# Mutating a minibinder against a DUF4144 protein

A methionine on a surface loop is the landmark of this binding site, its flexible, greasy side chain lying a short way from a cluster of acidic residues. The target is a DUF4144 domain-containing protein from Thaumasiovibrio subtropicus, and the binder is a 69-residue helical miniprotein. All structures and binding effects described here are computed, not measured.

Target sequence: MIGTPQWPCILKLEGDDELLYLHDAQTFVDECKALMTTAGDRVIDSMGQSYSIDLNGEDTPILSPLKTVYTAYQLSQLIQAHEFSKAQVCLTKIQFAAVADAIAALAFSE

Starting binder: SEKERFIRKFFNVLRSIRSKIDEGEYKRAINLVLRTIKVVKEKDYDFKDLLLYILYDILAEIIEELANQ

Predicted structure:
Amino acid sequence: MIGTPQWPCILKLEGDDELLYLHDAQTFVDECKALMTTAGDRVIDSMGQSYSIDLNGEDTPILSPLKTVYTAYQLSQLIQAHEFSKAQVCLTKIQFAAVADAIAALAFSE
Amino acid sequence: SEKERFIRKFFNVLRSIRSKIDEGEYKRAINLVLRTIKVVKEKDYDFKDLLLYILYDILAEIIEELANQ
């Protein structure tokens, strides 16, 4: 059965910890035009309901509700992975000159 | 046609990948390239090898840019 998600939603791409924010249905349609989806990709709505993405014919994406409904804890884990992914990129671009500086940076990020 | 629609989407995806590269979002760009390769390999189009060549060329570009950082 095709469900109507409660916007905004999160797009979780299989293999990528960085989440995408979907303000509304048009934003979702636009994202689907800009990437190739896979079977493991998920949309998660404001109530935690998860959806699979089907691009039969690739003209109009179809969201099909899945059995999984994300809890606040599970969504917190996704957001933590998202934030870690962003922090990891920042650390890669910044090299610390001394061990003490690196340790200080870790303590501050807490 | 189905082929024409797929080709249009493929080039929209290439524009998206280029945008991510230009923004320095290399991890996202690599993910977009790899998922596109997977989808193209699943198709049985006579132009499949050309699309894969383009994608592998872009992937090599990203890797080269990362190696220069």
């Amino acid at each position: 059965m095709i469900g109507t998600p409660q916007w905004p939603c999160i797009l979780k791409l299989e293999g990528d910890d960085e989440l995408l924010y979907l303000h509304d249905a048009q934003t979702f349609v636009d994202e689907c035009k800009a990437l190739m989806t896979t079977a493991g990709d998920r949309v998660i709505d404001s109530m935690g309901q998860s959806y699979s993405i089907d691009l039969n014919g690739e003209d109009t994406p179809i969201l099909s509700p899945l059995k999984t409904v994300y809890t606040a804890y599970q969504l917190s884990q996704l957001i933590q992975a998202h934030e870690f992914s962003k922090a990891q990129v920042c650390l890669t671009k910044i090299q610390f000159a001394a061990v003490a500086d690196a340790i200080a940076a870790l303590a501050f990020s807490e | 046609s189905e082929k024409e629609r797929f080709i249009r989407k493929f080039f929209n995806v290439l524009r998206s990948i280029r945008s991510k590269i230009d923004e320095g979002e290399y991890k996202r760009a690599i993910n977009l390239v790899l998922r596109t390769i997977k989808v193209v390999k699943e198709k049985d189009y006579d132009f499949k090898d050309l699309l894969l060549y383009i994608l592998y060329d872009i992937l090599a570009e990203i890797i080269e840019e990362l190696a220069n950082q």

The binder meets the target mainly through its first two helices. Its Phe6, Lys9, Val13, Thr36 and Val39 gather around that methionine, target Met36, while its Arg28 and Arg35 reach target Asp16 and Asp41. Each variant is built on the baseline, meaning the best design so far, and compared with it.

## Glu25 to Arg

One would expect the Glu25 to Arg variant to bind the target more tightly than the starting design. Binder position 25, in the loop between the first two helices, originally holds a negative charge close to target Glu18. Arginine forms a salt bridge there instead, and trading repulsion for attraction probably explains the gain. Contact with target Ala34 also passes from binder Ser16 to Asn12 and Val13. This variant becomes the baseline.

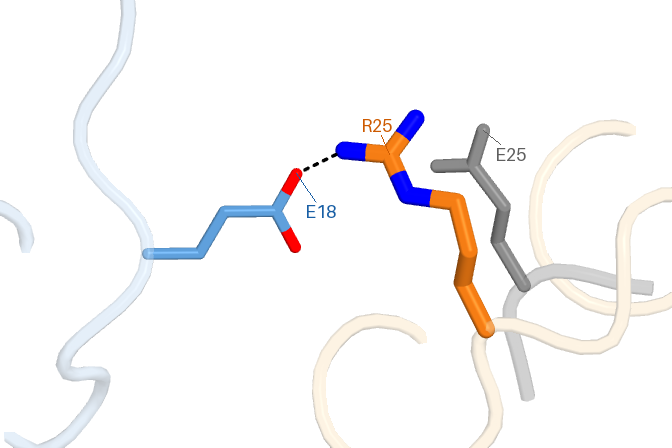
Glu25 to Arg beside target Glu18, with the old side chain in gray, the new one in orange and target residues in blue. In every panel, a dashed line is a polar contact in that particular model; only those that persist from model to model count as bonds in the text.

## Arg5 to Gln, Val13 to Ile and Asn31 to Arg

Against the baseline, Arg5 to Gln, Val13 to Ile and Asn31 to Arg are predicted to make a far poorer binder, with no reliable placement on the target. In the baseline's first helix, Arg5 only grazes the target, while Val13 rests against target Ala34, Leu35 and Met36. Asn31, in the second helix, hydrogen-bonds to the backbone of target Glu14. Larger side chains might crowd either of those last two spots, but the three effects cannot be separated. The baseline stays.

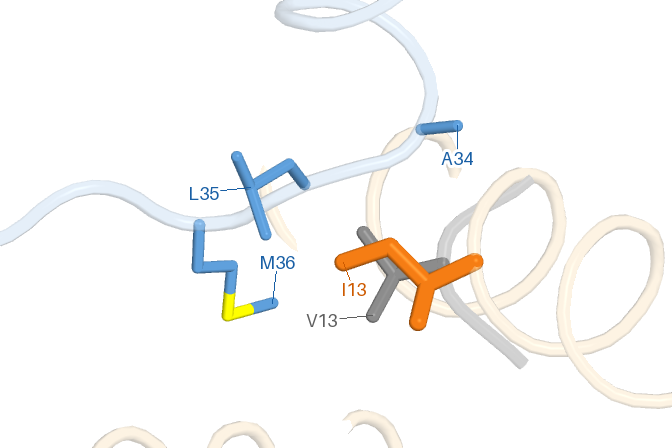
Val13 to Ile with target Ala34, Leu35 and Met36.

## Phe10 to Asp, Asn12 to Leu and Asn31 to Asp

If Phe10 to Asp, Asn12 to Leu and Asn31 to Asp are introduced, predicted binding weakens sharply, and no dependable pose emerges. In the baseline, Phe10 and Asn12 of the first helix lie near target Met36 and against target Ala34, respectively. The variant puts one negative charge near the methionine and another, at position 31, near the target's acidic loop. Either could be costly, though neither is tested alone. The set is dropped.

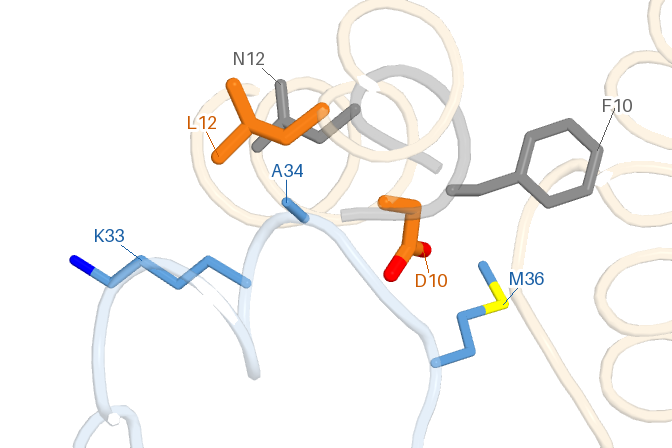
Asn12 to Leu and Phe10 to Asp with target Lys33, Ala34 and Met36.

## Arg35 to Thr

When Arg35 to Thr is introduced, the modelled complex is much weaker. From the binder's second helix, Arg35 lies against target Leu13 and Thr38, hydrogen-bonds to the backbones of target Glu14 and Met36, and forms a salt bridge with target Asp41. Short, neutral threonine merely brushes target Met36 and Thr38. The binder shifts, and a new salt bridge from its Lys38 to target Glu14 evidently cannot compensate. Arginine stays.

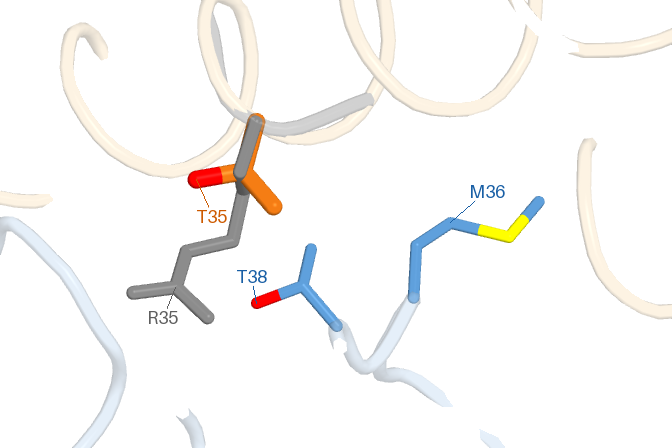
Arg35 to Thr near target Met36 and Thr38, with the old binder laid onto the new pose.

## Phe6 to Ala, Asn31 to Ser and Leu32 to Met

One would expect the variant with Phe6 to Ala, Asn31 to Ser and Leu32 to Met to bind more weakly than the baseline. Phe6, in the first helix, covers part of target Met36, which alanine cannot reach. In the second helix, Ser31 hydrogen-bonds to target Asp16 instead of the Glu14 backbone, and Met32 touches the target as lightly as leucine did. The pose also moves. Lost cover over target Met36 is a plausible but unisolated cause, and none of these mutations is kept.

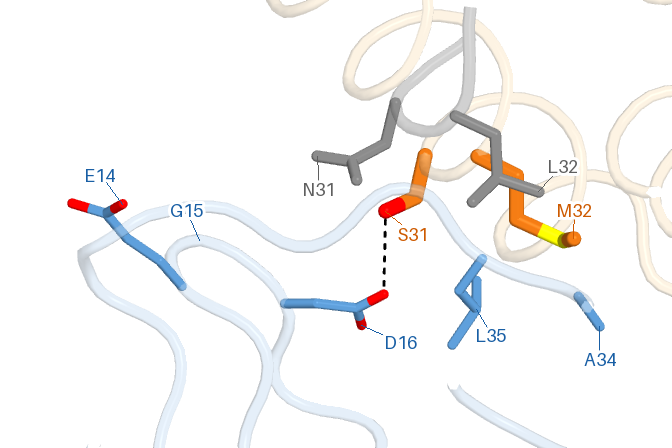
Asn31 to Ser and Leu32 to Met with target Glu14, Gly15, Asp16, Ala34 and Leu35.

## Asn31 to Lys

Against the baseline, Asn31 to Lys is predicted to leave binding essentially unchanged. Lysine gives up the hydrogen bond to the target's Glu14 backbone and forms a salt bridge with target Asp16, while binder Arg28 loses its bond to the target's Glu18 backbone. Gains and losses seem to cancel, so a new salt bridge need not mean a better design. Asparagine remains.

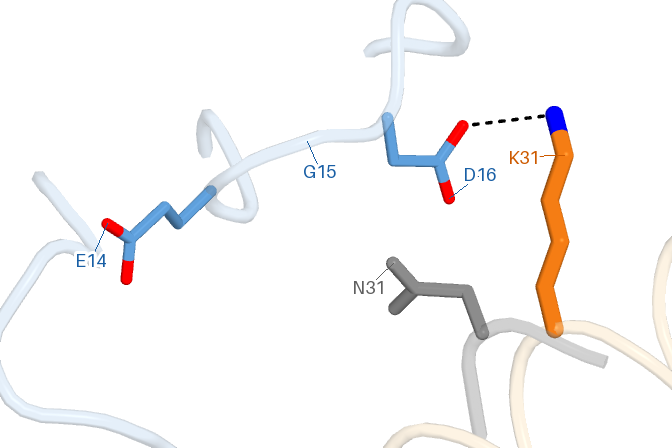
Asn31 to Lys beside target Glu14, Gly15 and Asp16.

## Val40 to Thr

If Val40 to Thr is introduced, binding is predicted to improve. This second-helix position makes no steady target contact with either side chain, and threonine is close to valine in shape but more polar. Elsewhere, binder Ser16 regains its packing and backbone hydrogen bond with target Ala34, as Asn12 loses touch with that residue. The effect may be indirect, since the contacts do not clearly explain it. Thr40 joins the baseline.

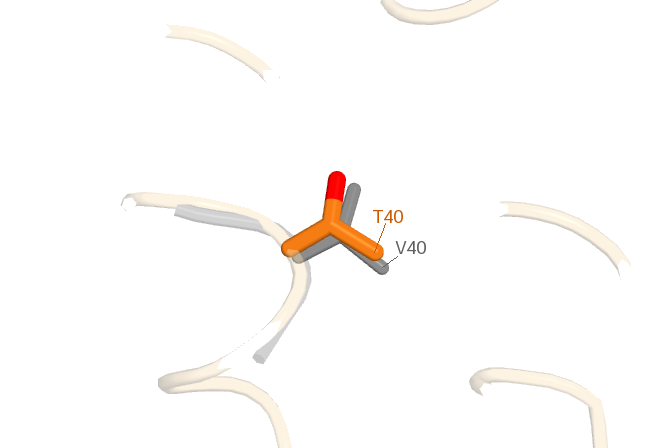
Val40 to Thr, with no target residue close enough to be drawn.

## Phe11 to Glu, Ser16 to Asn and Arg35 to Ala

When Phe11 to Glu, Ser16 to Asn and Arg35 to Ala are introduced, the computed complex is weaker. In the first helix, position 11 has no steady target contact before or after, and Asn16 preserves serine's contacts with target Ala34. Ala35 loses arginine's hydrogen bonds and its salt bridge to target Asp41. Given the threonine result, that loss is the natural suspect, although the other mutations may contribute. The baseline is retained.

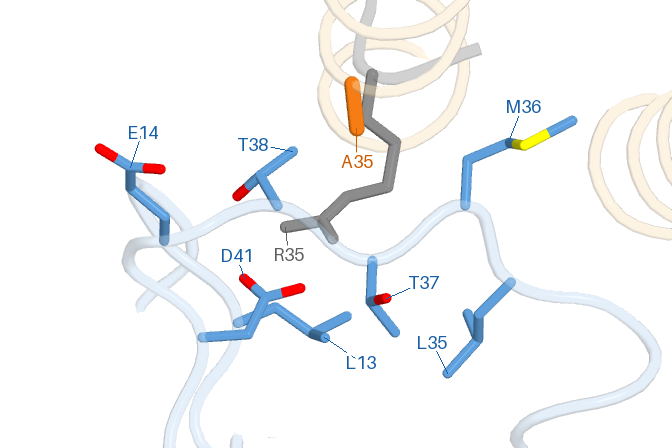
Arg35 to Ala with target Leu13, Glu14, Leu35, Met36, Thr37, Thr38 and Asp41.

## Arg28 to Lys

One would expect the Arg28 to Lys variant to bind about as tightly as the baseline. Early in the second helix, Arg28 pairs with target Asp16, hydrogen-bonds to the target's Glu18 backbone and leans on target Leu13, Glu18 and Leu20. Lysine keeps only the salt bridge, which suggests that charge is the main contribution here. With nothing gained, arginine stays.

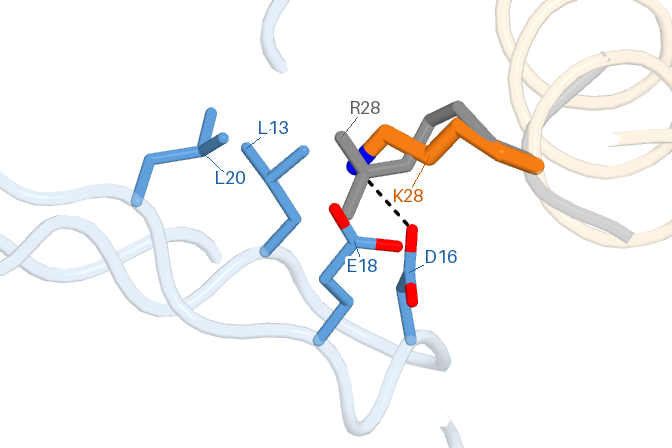
Arg28 to Lys among target Leu13, Asp16, Glu18 and Leu20, with the old binder laid onto the new pose.

## Phe6 to Glu, Phe10 to His and Ser16 to Val

Against the baseline, Phe6 to Glu, Phe10 to His and Ser16 to Val are predicted to give a much poorer binder. All three lie in the first helix. Glu6 loses phenylalanine's contact with target Met36, although His10 now packs there. Val16 still touches target Ala34 but has no polar group to bond with its backbone. Both losses could matter, and the variant is discarded.

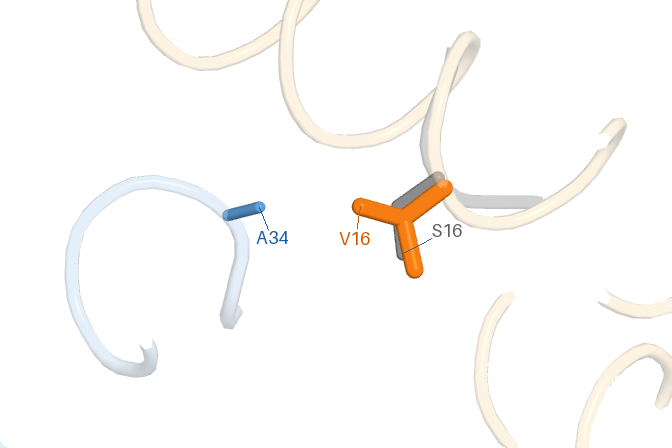
Ser16 to Val beside target Ala34.

## Lys9 to Ala, Arg35 to Lys and Thr36 to Ser

If Lys9 to Ala, Arg35 to Lys and Thr36 to Ser are introduced, predicted binding falls steeply, leaving no trustworthy pose. In the baseline, Lys9 of the first helix hydrogen-bonds to the backbones of target Cys32 and Leu35, and both it and Thr36 of the second helix touch target Met36. Alanine cannot make those bonds, serine lacks threonine's methyl group, and lysine offers fewer hydrogen-bond donors than Arg35. The blame cannot be divided, and the baseline stands.

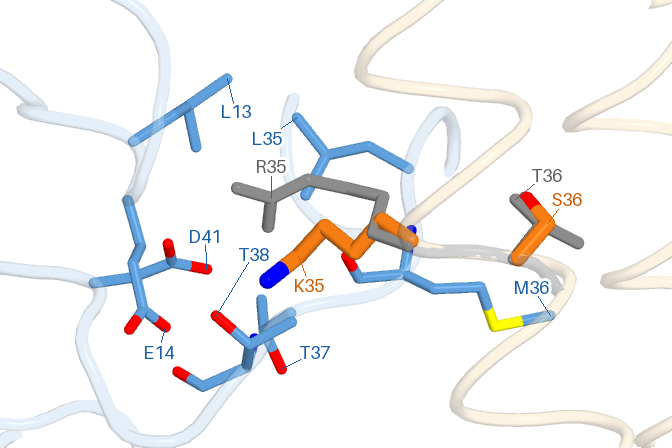
Arg35 to Lys and Thr36 to Ser, laid onto the earlier design's pose, with target Leu13, Glu14, Leu35, Met36, Thr37, Thr38 and Asp41.

## Asn12 to Ile, Ser16 to Asn and Leu66 to Glu

When Asn12 to Ile, Ser16 to Asn and Leu66 to Glu are introduced, the modelled complex is tighter. Position 12 trades a hydrogen bond to the target's Lys33 backbone for nonpolar contact with target Ala34. One turn along the first helix, Asn16 keeps serine's packing and backbone bond with that alanine. Position 66, in the third helix, has no steady target contact either way. Better cover of target Ala34 may explain the gain, but the credit belongs to the set, and all three enter the baseline.

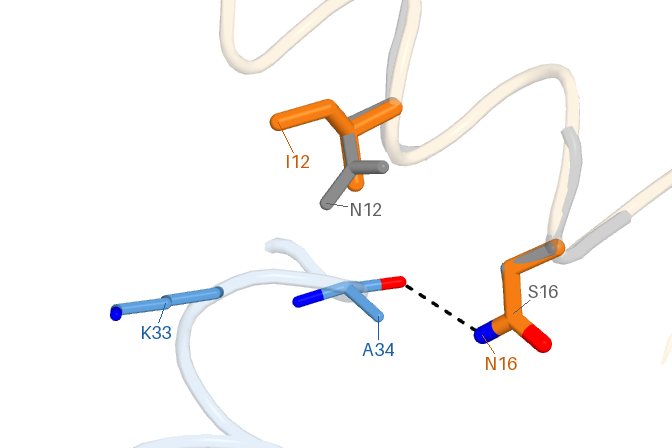
Ser16 to Asn and Asn12 to Ile with target Lys33 and Ala34.

## Arg25 to Tyr

One would expect the Arg25 to Tyr variant to bind more weakly than the baseline. Tyrosine loses the loop's salt bridge to target Glu18 and finds no lasting contact in return. Since arginine outperforms both an acidic and a neutral residue, the attraction itself appears useful, beyond simply removing repulsion. Arg25 is kept.

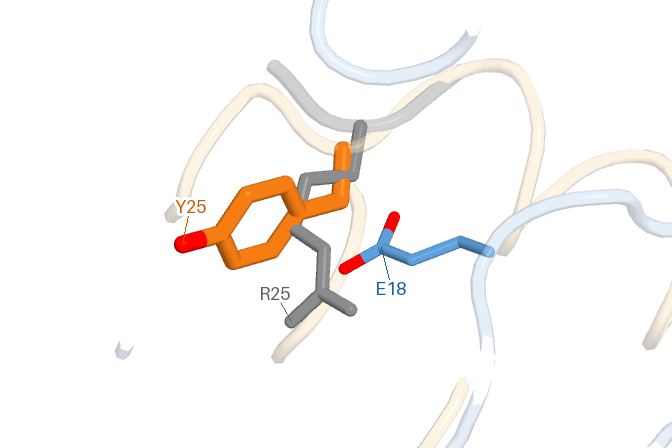
Arg25 to Tyr near target Glu18.

## Arg28 to Lys on the updated baseline

Against the updated baseline, Arg28 to Lys is predicted to leave binding about the same. Lysine again holds the salt bridge to target Asp16 while giving up arginine's contacts with target Glu18 and Leu20. Binder Ile12 and Val13 also slip off target Ala34 without evident cost, a caution against reading much into any one light contact. The baseline does not change.

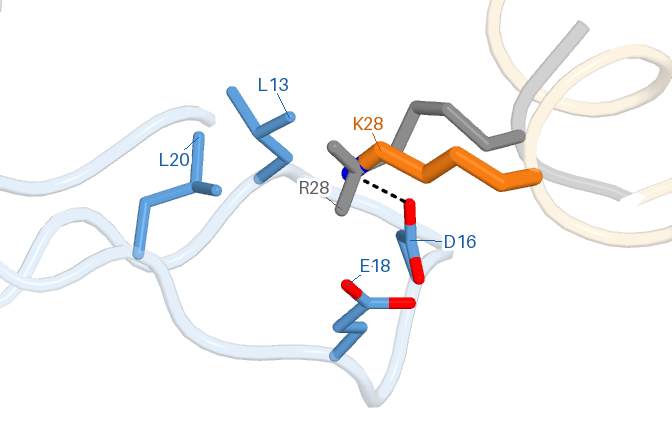
Arg28 to Lys with target Leu13, Asp16, Glu18 and Leu20.

## Glu23 to Gln, Arg28 to Lys and Lys41 to Gly

If Glu23 to Gln, Arg28 to Lys and Lys41 to Gly are introduced, predicted binding stays about level. Binder positions 23 and 41, in the first and second helices, make no steady target contact before or after. Lys28 pairs with target Asp16 and rests against target Glu18. Glycine often destabilizes a helix, yet this combination appears to tolerate it. The variant is not adopted.

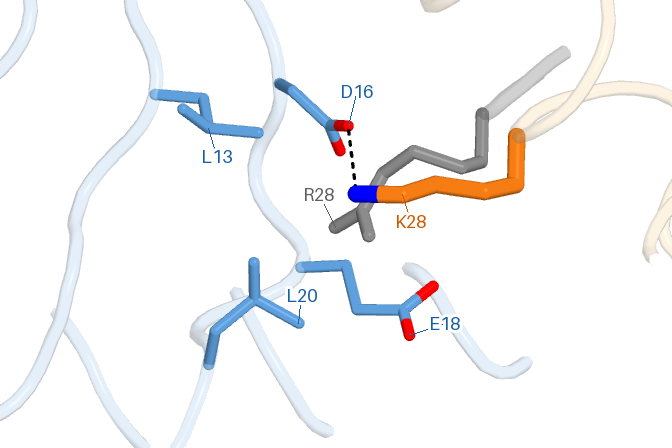
Arg28 to Lys near target Leu13, Asp16, Glu18 and Leu20.

## Arg35 to Glu

When Arg35 to Glu is introduced, the predicted complex is far weaker, with no convincing pose. Glutamate would bring negative charge toward target Asp41, and it cannot donate arginine's hydrogen bonds to the backbone of target Glu14 and Met36. Threonine also fares very badly here, so losing arginine may be reason enough, even without repulsion. Arg35 remains.

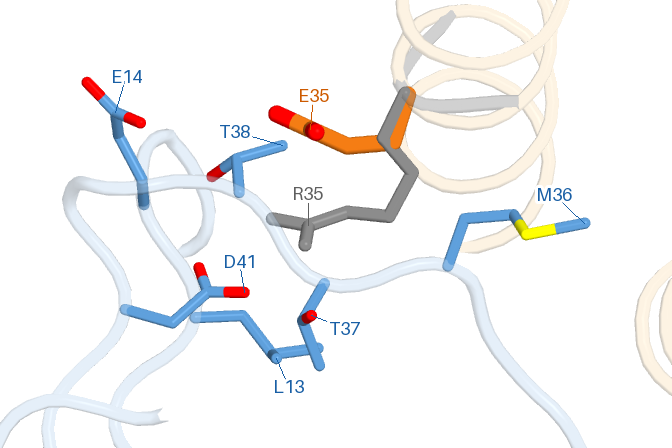
Arg35 to Glu, laid onto the earlier design's pose, with target Leu13, Glu14, Met36, Thr37, Thr38 and Asp41.

## Phe11 to Glu, Arg28 to Lys and Lys41 to Gly

One would expect the variant with Phe11 to Glu, Arg28 to Lys and Lys41 to Gly to bind much more weakly than the baseline. Lys28 keeps its salt bridge to target Asp16, and binder positions 11 and 41 still make no steady target contact, so the contacts do not explain the drop. Lys28 and Gly41 were tolerated alongside Gln23, which casts suspicion on Glu11. Phe11 may support the binder's own fold, though that is only an inference. These mutations are left out.

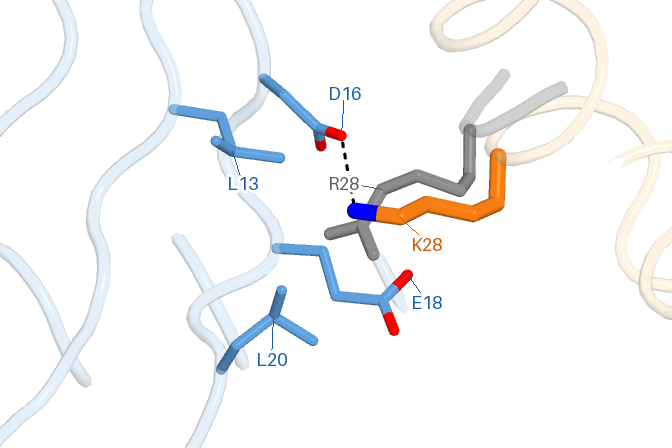
Arg28 to Lys alongside target Leu13, Asp16, Glu18 and Leu20.

## The resulting design

The best design carries Asn12 to Ile, Ser16 to Asn, Glu25 to Arg, Val40 to Thr and Leu66 to Glu. It is predicted to bind far better than the starting design, with a confidently modelled interface.

Final binder: SEKERFIRKFFIVLRNIRSKIDEGRYKRAINLVLRTIKVTKEKDYDFKDLLLYILYDILAEIIEEEANQ

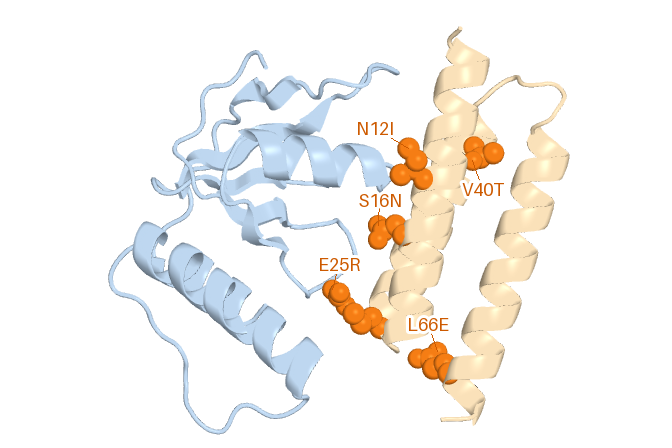
The whole final complex, with the target in pale blue, the binder in pale orange and side chains that differ from the start as orange spheres.

## What this target wants from a binder

The predictions favor positive charge facing the target's acidic residues. Binder position 35 is best served by arginine, which reaches target Asp41 while bonding to nearby backbone. Position 25 favors arginine opposite target Glu18, and position 28 accepts arginine or lysine opposite target Asp16. Position 31 does about equally well with asparagine or lysine.

They also favor close cover of target Ala34, Leu35 and Met36. In the best design, binder Phe6, Ile12, Val13, Leu32, Thr36 and Val39 supply the packing, while Lys9 and Asn16 add hydrogen bonds to the target backbone. Support for these residues comes from modelled contacts and grouped mutations, so their individual importance is less certain.

The predictions argue most clearly against short or acidic side chains at binder position 35 and against losing the positive charge at 25. More tentatively, they discourage replacing binder Phe6, Phe10 or Phe11 with acidic residues, even where the phenylalanine makes little or no contact with the target.